# Editing a minibinder against a chalcone/stilbene synthase domain protein

The target was a chalcone/stilbene synthase N-terminal domain-containing protein from leotiomyceta.

Target sequence: MEPNSLNPALYITGLGSQYPPYLLSAEDLDKFASRFHDVSRPGIKKLLQVNRSTGIETRSAVRPYEAGFATQKDPPSISEIDQFFRQAGVDLAVQACQKALTEGHVSPQQITHTIAVTCTNQGNPGYDFLVARKLNLPLHVDRMLLHGVGCAGGLSILKAAAQIAGGASLRRKPARILAFACELCTPDVRHYLSIAERSPDSDQVNIAAVLFSDAAARFCSLQ

Starting binder sequence: HREVFALILEVEDADDPELAERVADRPRRRLGRGDSSPPIPVDINSDDPSSFADVFRRILEALQ

Predicted complex (target, then binder):
């Protein structure tokens, strides 16, 4: 007798992650901010105070406030941030995918679908195409890129995988889905600091910007 | 962690014994940190919104 709804058709058989290589502290953000900004201004003073009080350490694909965006006169342009994501972010995504393929004992040629998510890159072609080419996936893999879903990105790709699995099961087709997420927030730190510096009131500082920057982000450990 | 991660998800199909054998016989594997994790089932027929959140929590545990 087959179990009722207790025999799911979909399994996660491989997992991989890739952390950006540089650890950034609250002190690093203070030093960086003083390099380009008047840290006595009420908005930026509050932002830095909030960042220190959280104690959050972050990881960044940018060297820790010592090079690239940290040394140029002007904040990076949208085009510069896009190029950085499509190089460094794509490389991180490829490494995470390679680890997942290895654990799952799945070759790239066996992948039937990809589901990617990001809120920090909107370039054309989508970053999922670049990842697929670097992994040498079949040219006709069905690709889905989720954009604009905010902090629910991981949950969204699980829901999308369930829909793909339902469709594949209905058509009696195999589905081996490579799903991945990539977000790079630290290239935007110059922009957030500039907004805070121009804020006339310390009570108007955008707390969400602090929490989403590499310098302010913290992931909960699981229990 | 707002970092980069990837998943392999496979559909078990009664007409695909190769997939079922791979899932059933797969040994534990390290997830870059040591001992491998067993496959994580995803109930695609669940009407319970917390079902996917529980799966996501298990993913984060395994990636830690």
């Amino acid at each position: 007798m087959e179990p009722n709804s207790l025999n799911p058709a979909l399994y996660i058989t491989g997992l991989g992650s890739q952390y950006p290589p540089y650890l950034l502290s609250a002190e690093d953000l203070d030093k960086f901010a003083s390099r380009f900004h008047d840290v006595s201004r009420p908005g930026i003073k509050k932002l830095l105070q909030v960042n220190r009080s959280t104690g959050i350490e972050t990881r960044s694909a940018v060297r820790p406030y010592e090079a690239g965006f940290a040394t140029q006169k002007d904040p990076p342009s949208i085009s510069e941030i896009d190029q950085f994501f499509r190089q460094a972010g794509v490389d991180l995504a490829v490494q995470a995918c390679q680890k997942a393929l290895t654990e799952g004992h799945v070759s790239p040629q066996q992948i039937t679908h990809t589901i990617a998510v990001t809120c920090t890159n909107q370039g054309n072609p989508g970053y999922d195409f670049l990842v697929a080419r670097k992994l040498n996936l079949p040219l006709h893999v069905d690709r889905m890129l989720l954009h604009g879903v905010g902090c629910a990105g991981g949950l969204s790709i699980l829901k999308a995988a369930a829909q793909i699995a339902g469709g594949a099961s209905l058509r009696r087709k195999p589905a081996r889905i490579l799903a991945f997420a990539c977000e790079l927030c630290t290239p935007d730190v110059r922009h957030y600091l500039s907004i805070a510096e121009r804020s006339p009131d310390s009570d108007q500082v955008n707390i969400a910007a602090v929490l989403f920057s590499d310098a302010a982000a913290r992931f909960c450990s699981l229990q | 962690h707002r970092e980069v991660f990837a998943l392999i998800l496979e559909v078990e199909d009664a007409d695909d014994p190769e997939l079922a054998e791979r899932v059933a016989d797969r040994p534990r594997r390290r997830l870059g940190r040591g001992d491998s994790s067993p496959p994580i089932p995803v109930d695609i027929n669940s009407d319970d919104p917390s079902s996917f959140a529980d799966v996501f929590r298990r993913i984060l545990e395994a990636l830690q």

All structures and binding effects described here were computed, and none is an experimental measurement.

Trial 1. The binder's Ile8 was changed to Pro, Pro41 to Phe and Glu61 to Val. Predicted affinity decreased sharply from that of the starting design, which served as the first reference, and the variant could not be placed reliably on the target. Ile8, in the binder's strand, had made backbone hydrogen bonds with target Thr13 and Gly14 and packed against Gly14, Ala100, Leu101 and Leu178. Pro41 had touched target Tyr11, while Glu61 had no lasting contact. Proline lacks the amide hydrogen used in strand pairing, making position 8 the likeliest cause, though it was not tested alone.

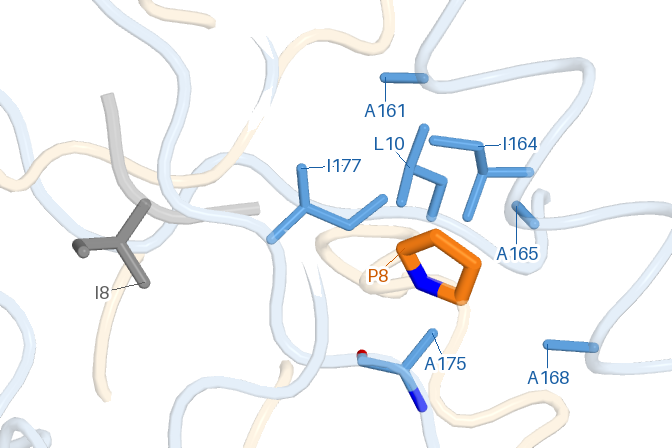
Ile8 to Pro, overlaid on the earlier pose near target Leu10, Ala161 and Ile177, with the old side chain gray, the new one orange and target residues blue. These views use one predicted model apiece and draw its polar contacts as dashes; some don't hold up in repeat predictions, and the text doesn't count them.

Trial 2. Val42, in a binder loop, was changed to Ala. The calculation disfavored this edit. Valine had hydrogen-bonded through its backbone to target Leu10 and packed against Leu10 and Ile12, whereas alanine held no stable contact. Binder residues 39 to 41 also let go of target Tyr11 and Ile12, although binder Arg22 gained a hydrogen bond to the backbone of target Gly104. The branched side chain probably anchored this whole stretch of loop.

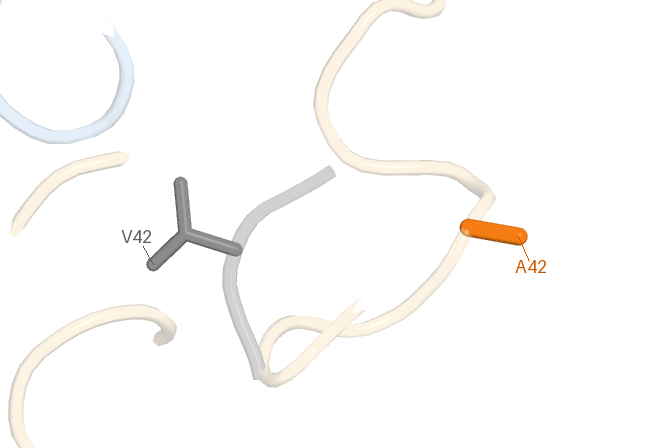
Val42 to Ala, with the old binder overlaid on the new pose and no target residue near enough to draw.

Trial 3. Ala6 was changed to Tyr, Phe56 to Met and Glu61 to Asp. The variant underperformed in silico, and its position on the target was uncertain. In the reference, Ala6 paired with the backbone of target Gly16 and sat against helix residues Ala96 and Cys97, while Phe56 rested on target Gly154 and Leu158. Glu61 had no persistent partner. A tyrosine ring may be too large for the alanine's site, but the other edits could have contributed.

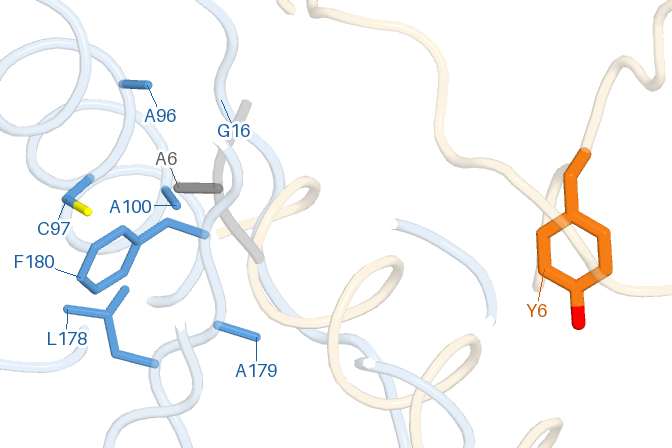
Ala6 to Tyr, overlaid on the earlier pose among target Gly16, Ala96, Cys97 and Phe180.

Trial 4. His1 was changed to Ile, Phe5 to Gly and Pro41 to Tyr. Predicted affinity was essentially unchanged, and the reference was kept. Ile1 only brushed target Tyr19, where histidine had packed, and Tyr41 preserved the contact with target Tyr11. Gly5 gave up the ring's packing on target Ser17, Ile157 and Ala181 but retained the backbone hydrogen bond to Ala181. The backbone may therefore matter more than the side chain at position 5, unless the other edits masked a loss.

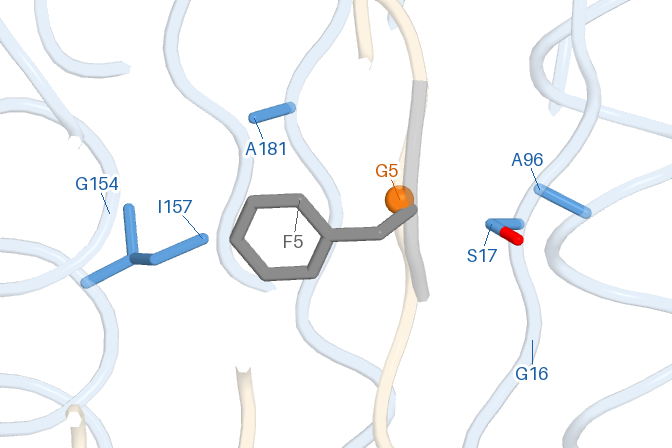
Phe5 to Gly, shown with target Ser17, Ile157 and Ala181.

Trial 5. Glu3 was changed to Asn, Leu9 to Gln and Phe52 to Ile. The result was expected to be a weaker binder, and no dependable binding arrangement emerged. Leu9 had paired with the backbone of target Ile177 and nestled among Leu10, Ile12, Ala161 and Ile177. Phe52 had covered target Leu158, Lys159 and Ala162, and Glu3 had touched target Tyr19. Burying a polar amide in the leucine's hydrophobic site was plausibly costly, as was removing the ring at 52, but these effects could not be separated.

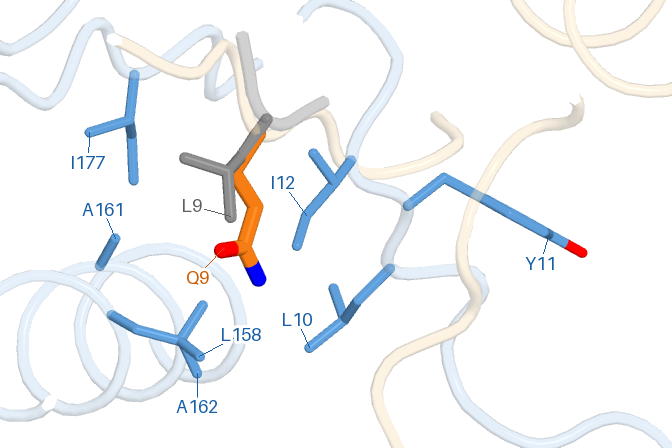
Leu9 to Gln, shown with target Leu10, Ile12, Ala161 and Ile177.

Trial 6. Asp13, in the loop after the binder's strand, was changed to Gln. The calculation showed no clear preference, so the edit was not retained. Aspartate had only grazed target Lys173, whereas the longer glutamine hydrogen-bonded to its backbone. Such a bond at the edge of an interface may do little more than replace one with water.

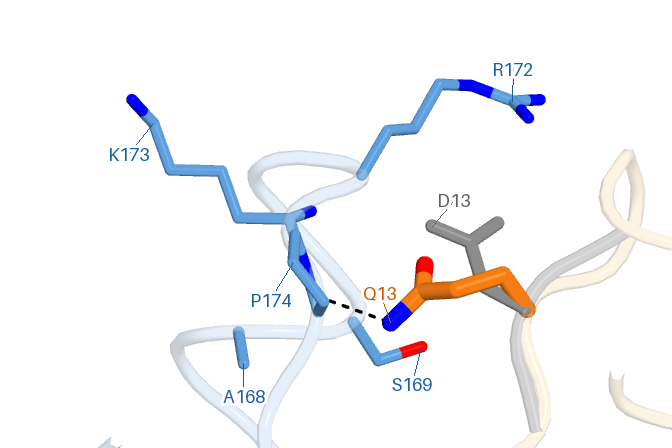
Asp13 to Gln, shown with target Arg172, Lys173 and Pro174.

Trial 7. Ile40, in a binder loop, was changed to Met. The variant performed about as well as the reference in silico and was set aside. Methionine kept both the backbone hydrogen bond and the packing with target Ile12, suggesting that either hydrophobic side chain could serve here.

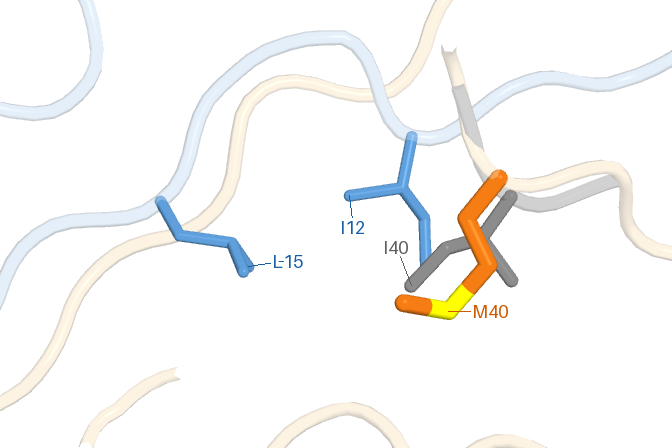
Ile40 to Met, shown with target Ile12 and Leu15.

Trial 8. Pro38, in the same binder loop, was changed to Leu. Predicted affinity increased greatly, and this variant became the reference. Proline had made no sustained contact, but leucine packed against target Ile12, Thr13, Leu15 and Glu103. In the binder's first helix, Ala20 gained contact with target Tyr11, and Val23 shifted from Tyr11 to Thr13. The longer nonpolar side chain probably covered a partly hydrophobic surface that proline had left unused.

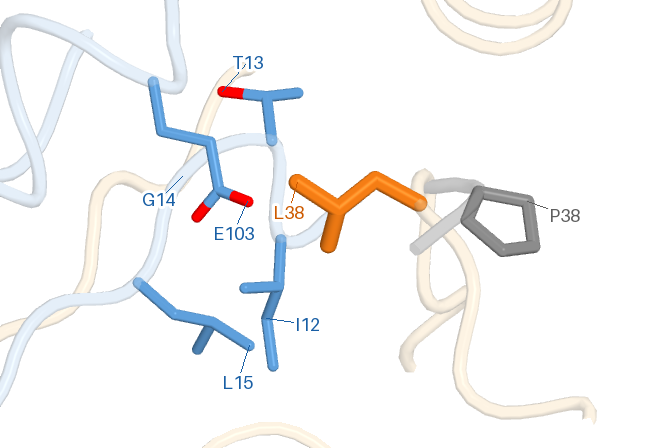
Pro38 to Leu, shown with target Ile12, Thr13, Leu15 and Glu103.

Trial 9. Phe5 was changed to Leu, Ile8 to Leu and Glu10 to Val, all in the binder's strand. The calculation strongly disfavored the combination. Backbone pairing survived, but Leu5 lost the ring's packing, and Leu8 traded target Ala100 and Leu178 for Gly104 and Val106. Val10 could make neither the glutamate's salt bridge with target Arg176 nor its hydrogen bond to Thr13. Since glycine at 5 had been tolerated in trial 4, positions 8 and 10 were the more likely sources of the penalty.

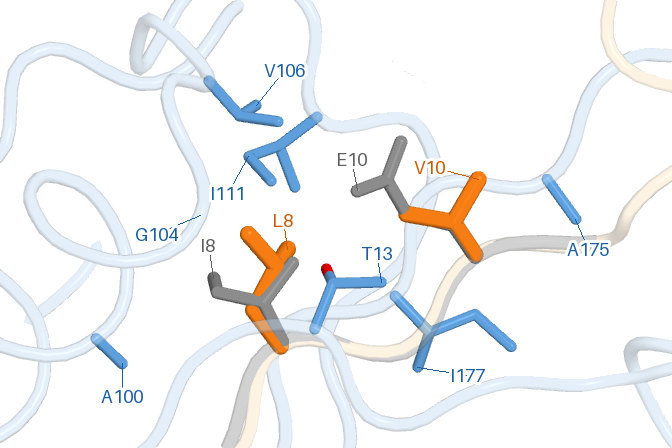
Ile8 to Leu and Glu10 to Val, shown with target Thr13, Ala100, Gly104 and Val106.

Trial 10. Glu10 was changed to Gln. Predicted affinity decreased. Glutamine kept the backbone pairing with target Tyr11, the hydrogen bond to Thr13 and the packing on Thr13 and Arg176, but the salt bridge to Arg176 was gone. Because the two side chains are nearly the same shape, the missing charge was the probable explanation.

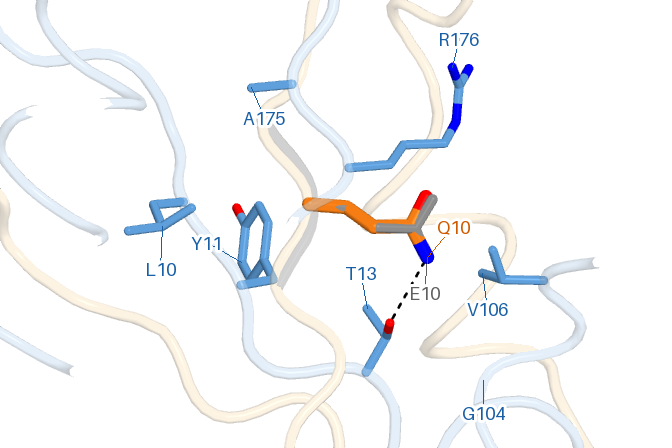
Glu10 to Gln, shown with target Tyr11, Thr13 and Arg176.

Trial 11. Asp13, Phe56 and Leu63 were each changed to Ala. This variant was expected to be a much weaker binder. Position 13 had no stable contact before or after. In the binder's second helix, Phe56 had packed on target Gly154, Leu158 and Arg218, whereas Ala56 met Phe219 and Leu222 instead. Leu63 had covered target Leu15, Gly16 and Ser17, but Ala63 scarcely reached Leu15. Binder Phe5 also lost packing. Removing both large side chains probably undermined the helix's hydrophobic face, though their individual shares remained unknown.

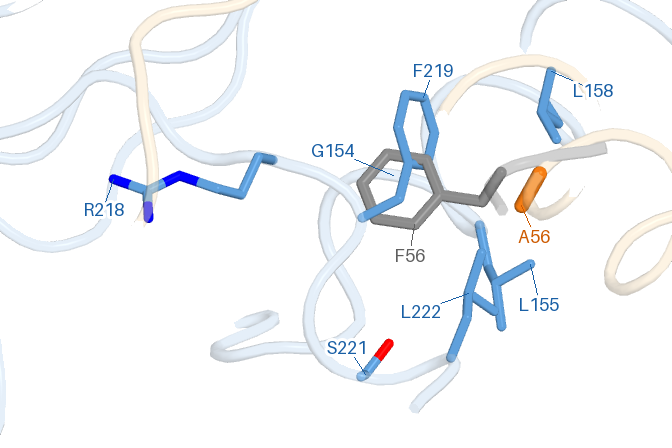
Phe56 to Ala, shown with target Gly154, Leu158, Phe219 and Leu222.

Trial 12. Arg26, in a binder loop, was changed to Lys. The edit underperformed in silico. Arginine had hydrogen-bonded to the backbone of target Gly104 and leaned on His105, while lysine found no lasting partner. The contacts that binder Ala20 and Val23 had gained in trial 8 also disappeared. Positive charge alone seemed insufficient, perhaps because the site needed arginine's reach and flat guanidinium group.

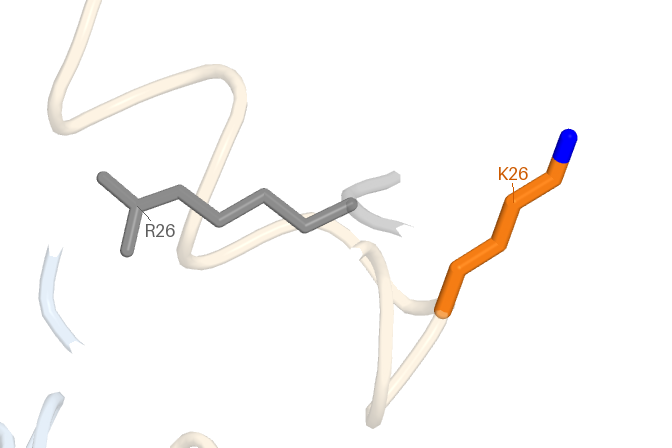
Arg26 to Lys, with the old binder overlaid on the new pose and no target residue near enough to draw.

Trial 13. Glu3 was changed to Asp, Glu10 to Gln and Val11 to Leu. The calculation favored this variant, which became the reference with all three edits. Val11 had packed on target Ala165, whereas Leu11 reached Ala168, Ser169 and Ala175 and paired with the backbone of Ala175. Asp3 lost the glutamate's contact with target Ala215 and made only glancing ones. Gln10 again lacked the salt bridge to target Arg176. As that edit had been disfavored alone, the gain probably came from the others. Leu11 was the stronger candidate, but it was not isolated.

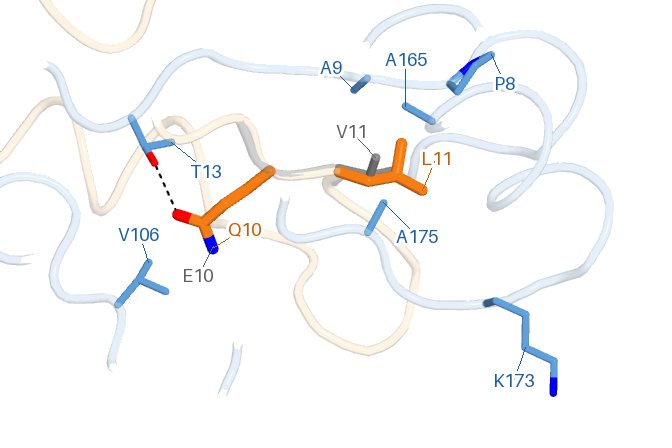
Glu10 to Gln and Val11 to Leu, shown with target Thr13, Ala165 and Ala175.

Trial 14. Phe56 was changed to Trp. Predicted affinity held about level, and phenylalanine was kept. Both rings packed against target Gly154, Leu155 and Leu158, so the site appeared to accept the extra bulk without rewarding it.

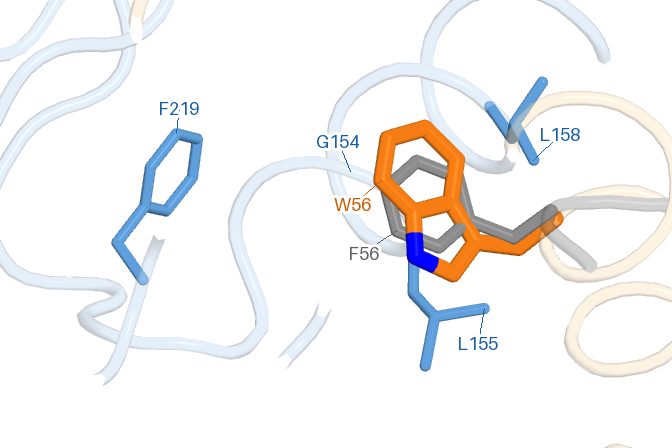
Phe56 to Trp, shown with target Gly154, Leu155 and Leu158.

Trial 15. Val4 was changed to Ile, Val23 to Ile and Phe56 to Trp. The variant underperformed the reference in silico. Ile4 kept its backbone hydrogen bond to target Gln18 and its packing on Leu92 and Cys182, but exchanged contact with Ala93 for Gln18. Ile23 only skimmed target Thr13, where valine had packed, and Trp56 lost target Leu158. Tryptophan alone had been neutral, so one or both isoleucines may have fitted poorly, either in themselves or alongside the larger ring.

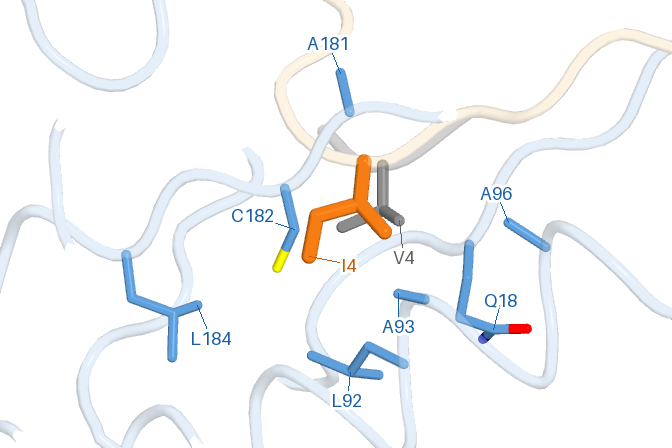
Val4 to Ile, shown with target Gln18, Leu92, Ala93 and Cys182.

The best design overall was that of trial 13, carrying Glu3 to Asp, Glu10 to Gln, Val11 to Leu and Pro38 to Leu. It was expected to be a much stronger binder than the starting design, and its interface was modelled with confidence.

Final binder sequence: HRDVFALILQLEDADDPELAERVADRPRRRLGRGDSSLPIPVDINSDDPSSFADVFRRILEALQ

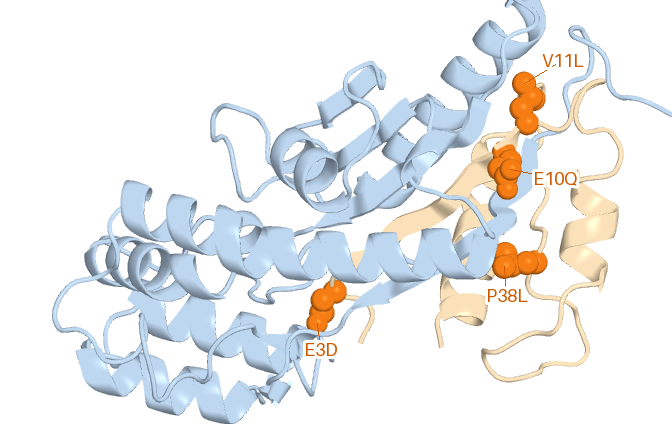
The whole final complex, with the target pale blue, the binder pale orange and side chains that differ from the start as orange spheres.

For this target, the predictions favored a binder strand, residues 4 to 11, whose backbone paired with target residues from Tyr11 to Gln18 on one side and Ala175 to Ala181 on the other. Its preferred side chains were Val4, a small Ala6, and hydrophobic Ile8, Leu9 and Leu11, although this evidence came from combined edits. In a direct comparison, glutamate at 10 was favored over the glutamine that the final design carried, probably for its salt bridge to target Arg176.

Beyond the strand, the predictions favored leucine at binder position 38 and valine at 42 against the surface around target Ile12, either isoleucine or methionine at 40, and arginine at 26 beside target His105. The second helix did best with large nonpolar residues: Phe52, an aromatic ring at 56 and Ile59 around target Leu158, and Leu63 on target Leu15. The calculations argued against shrinking these anchors or replacing Arg26 with lysine and, less directly, against proline within the strand, bulk at 6 or a polar side chain at 9.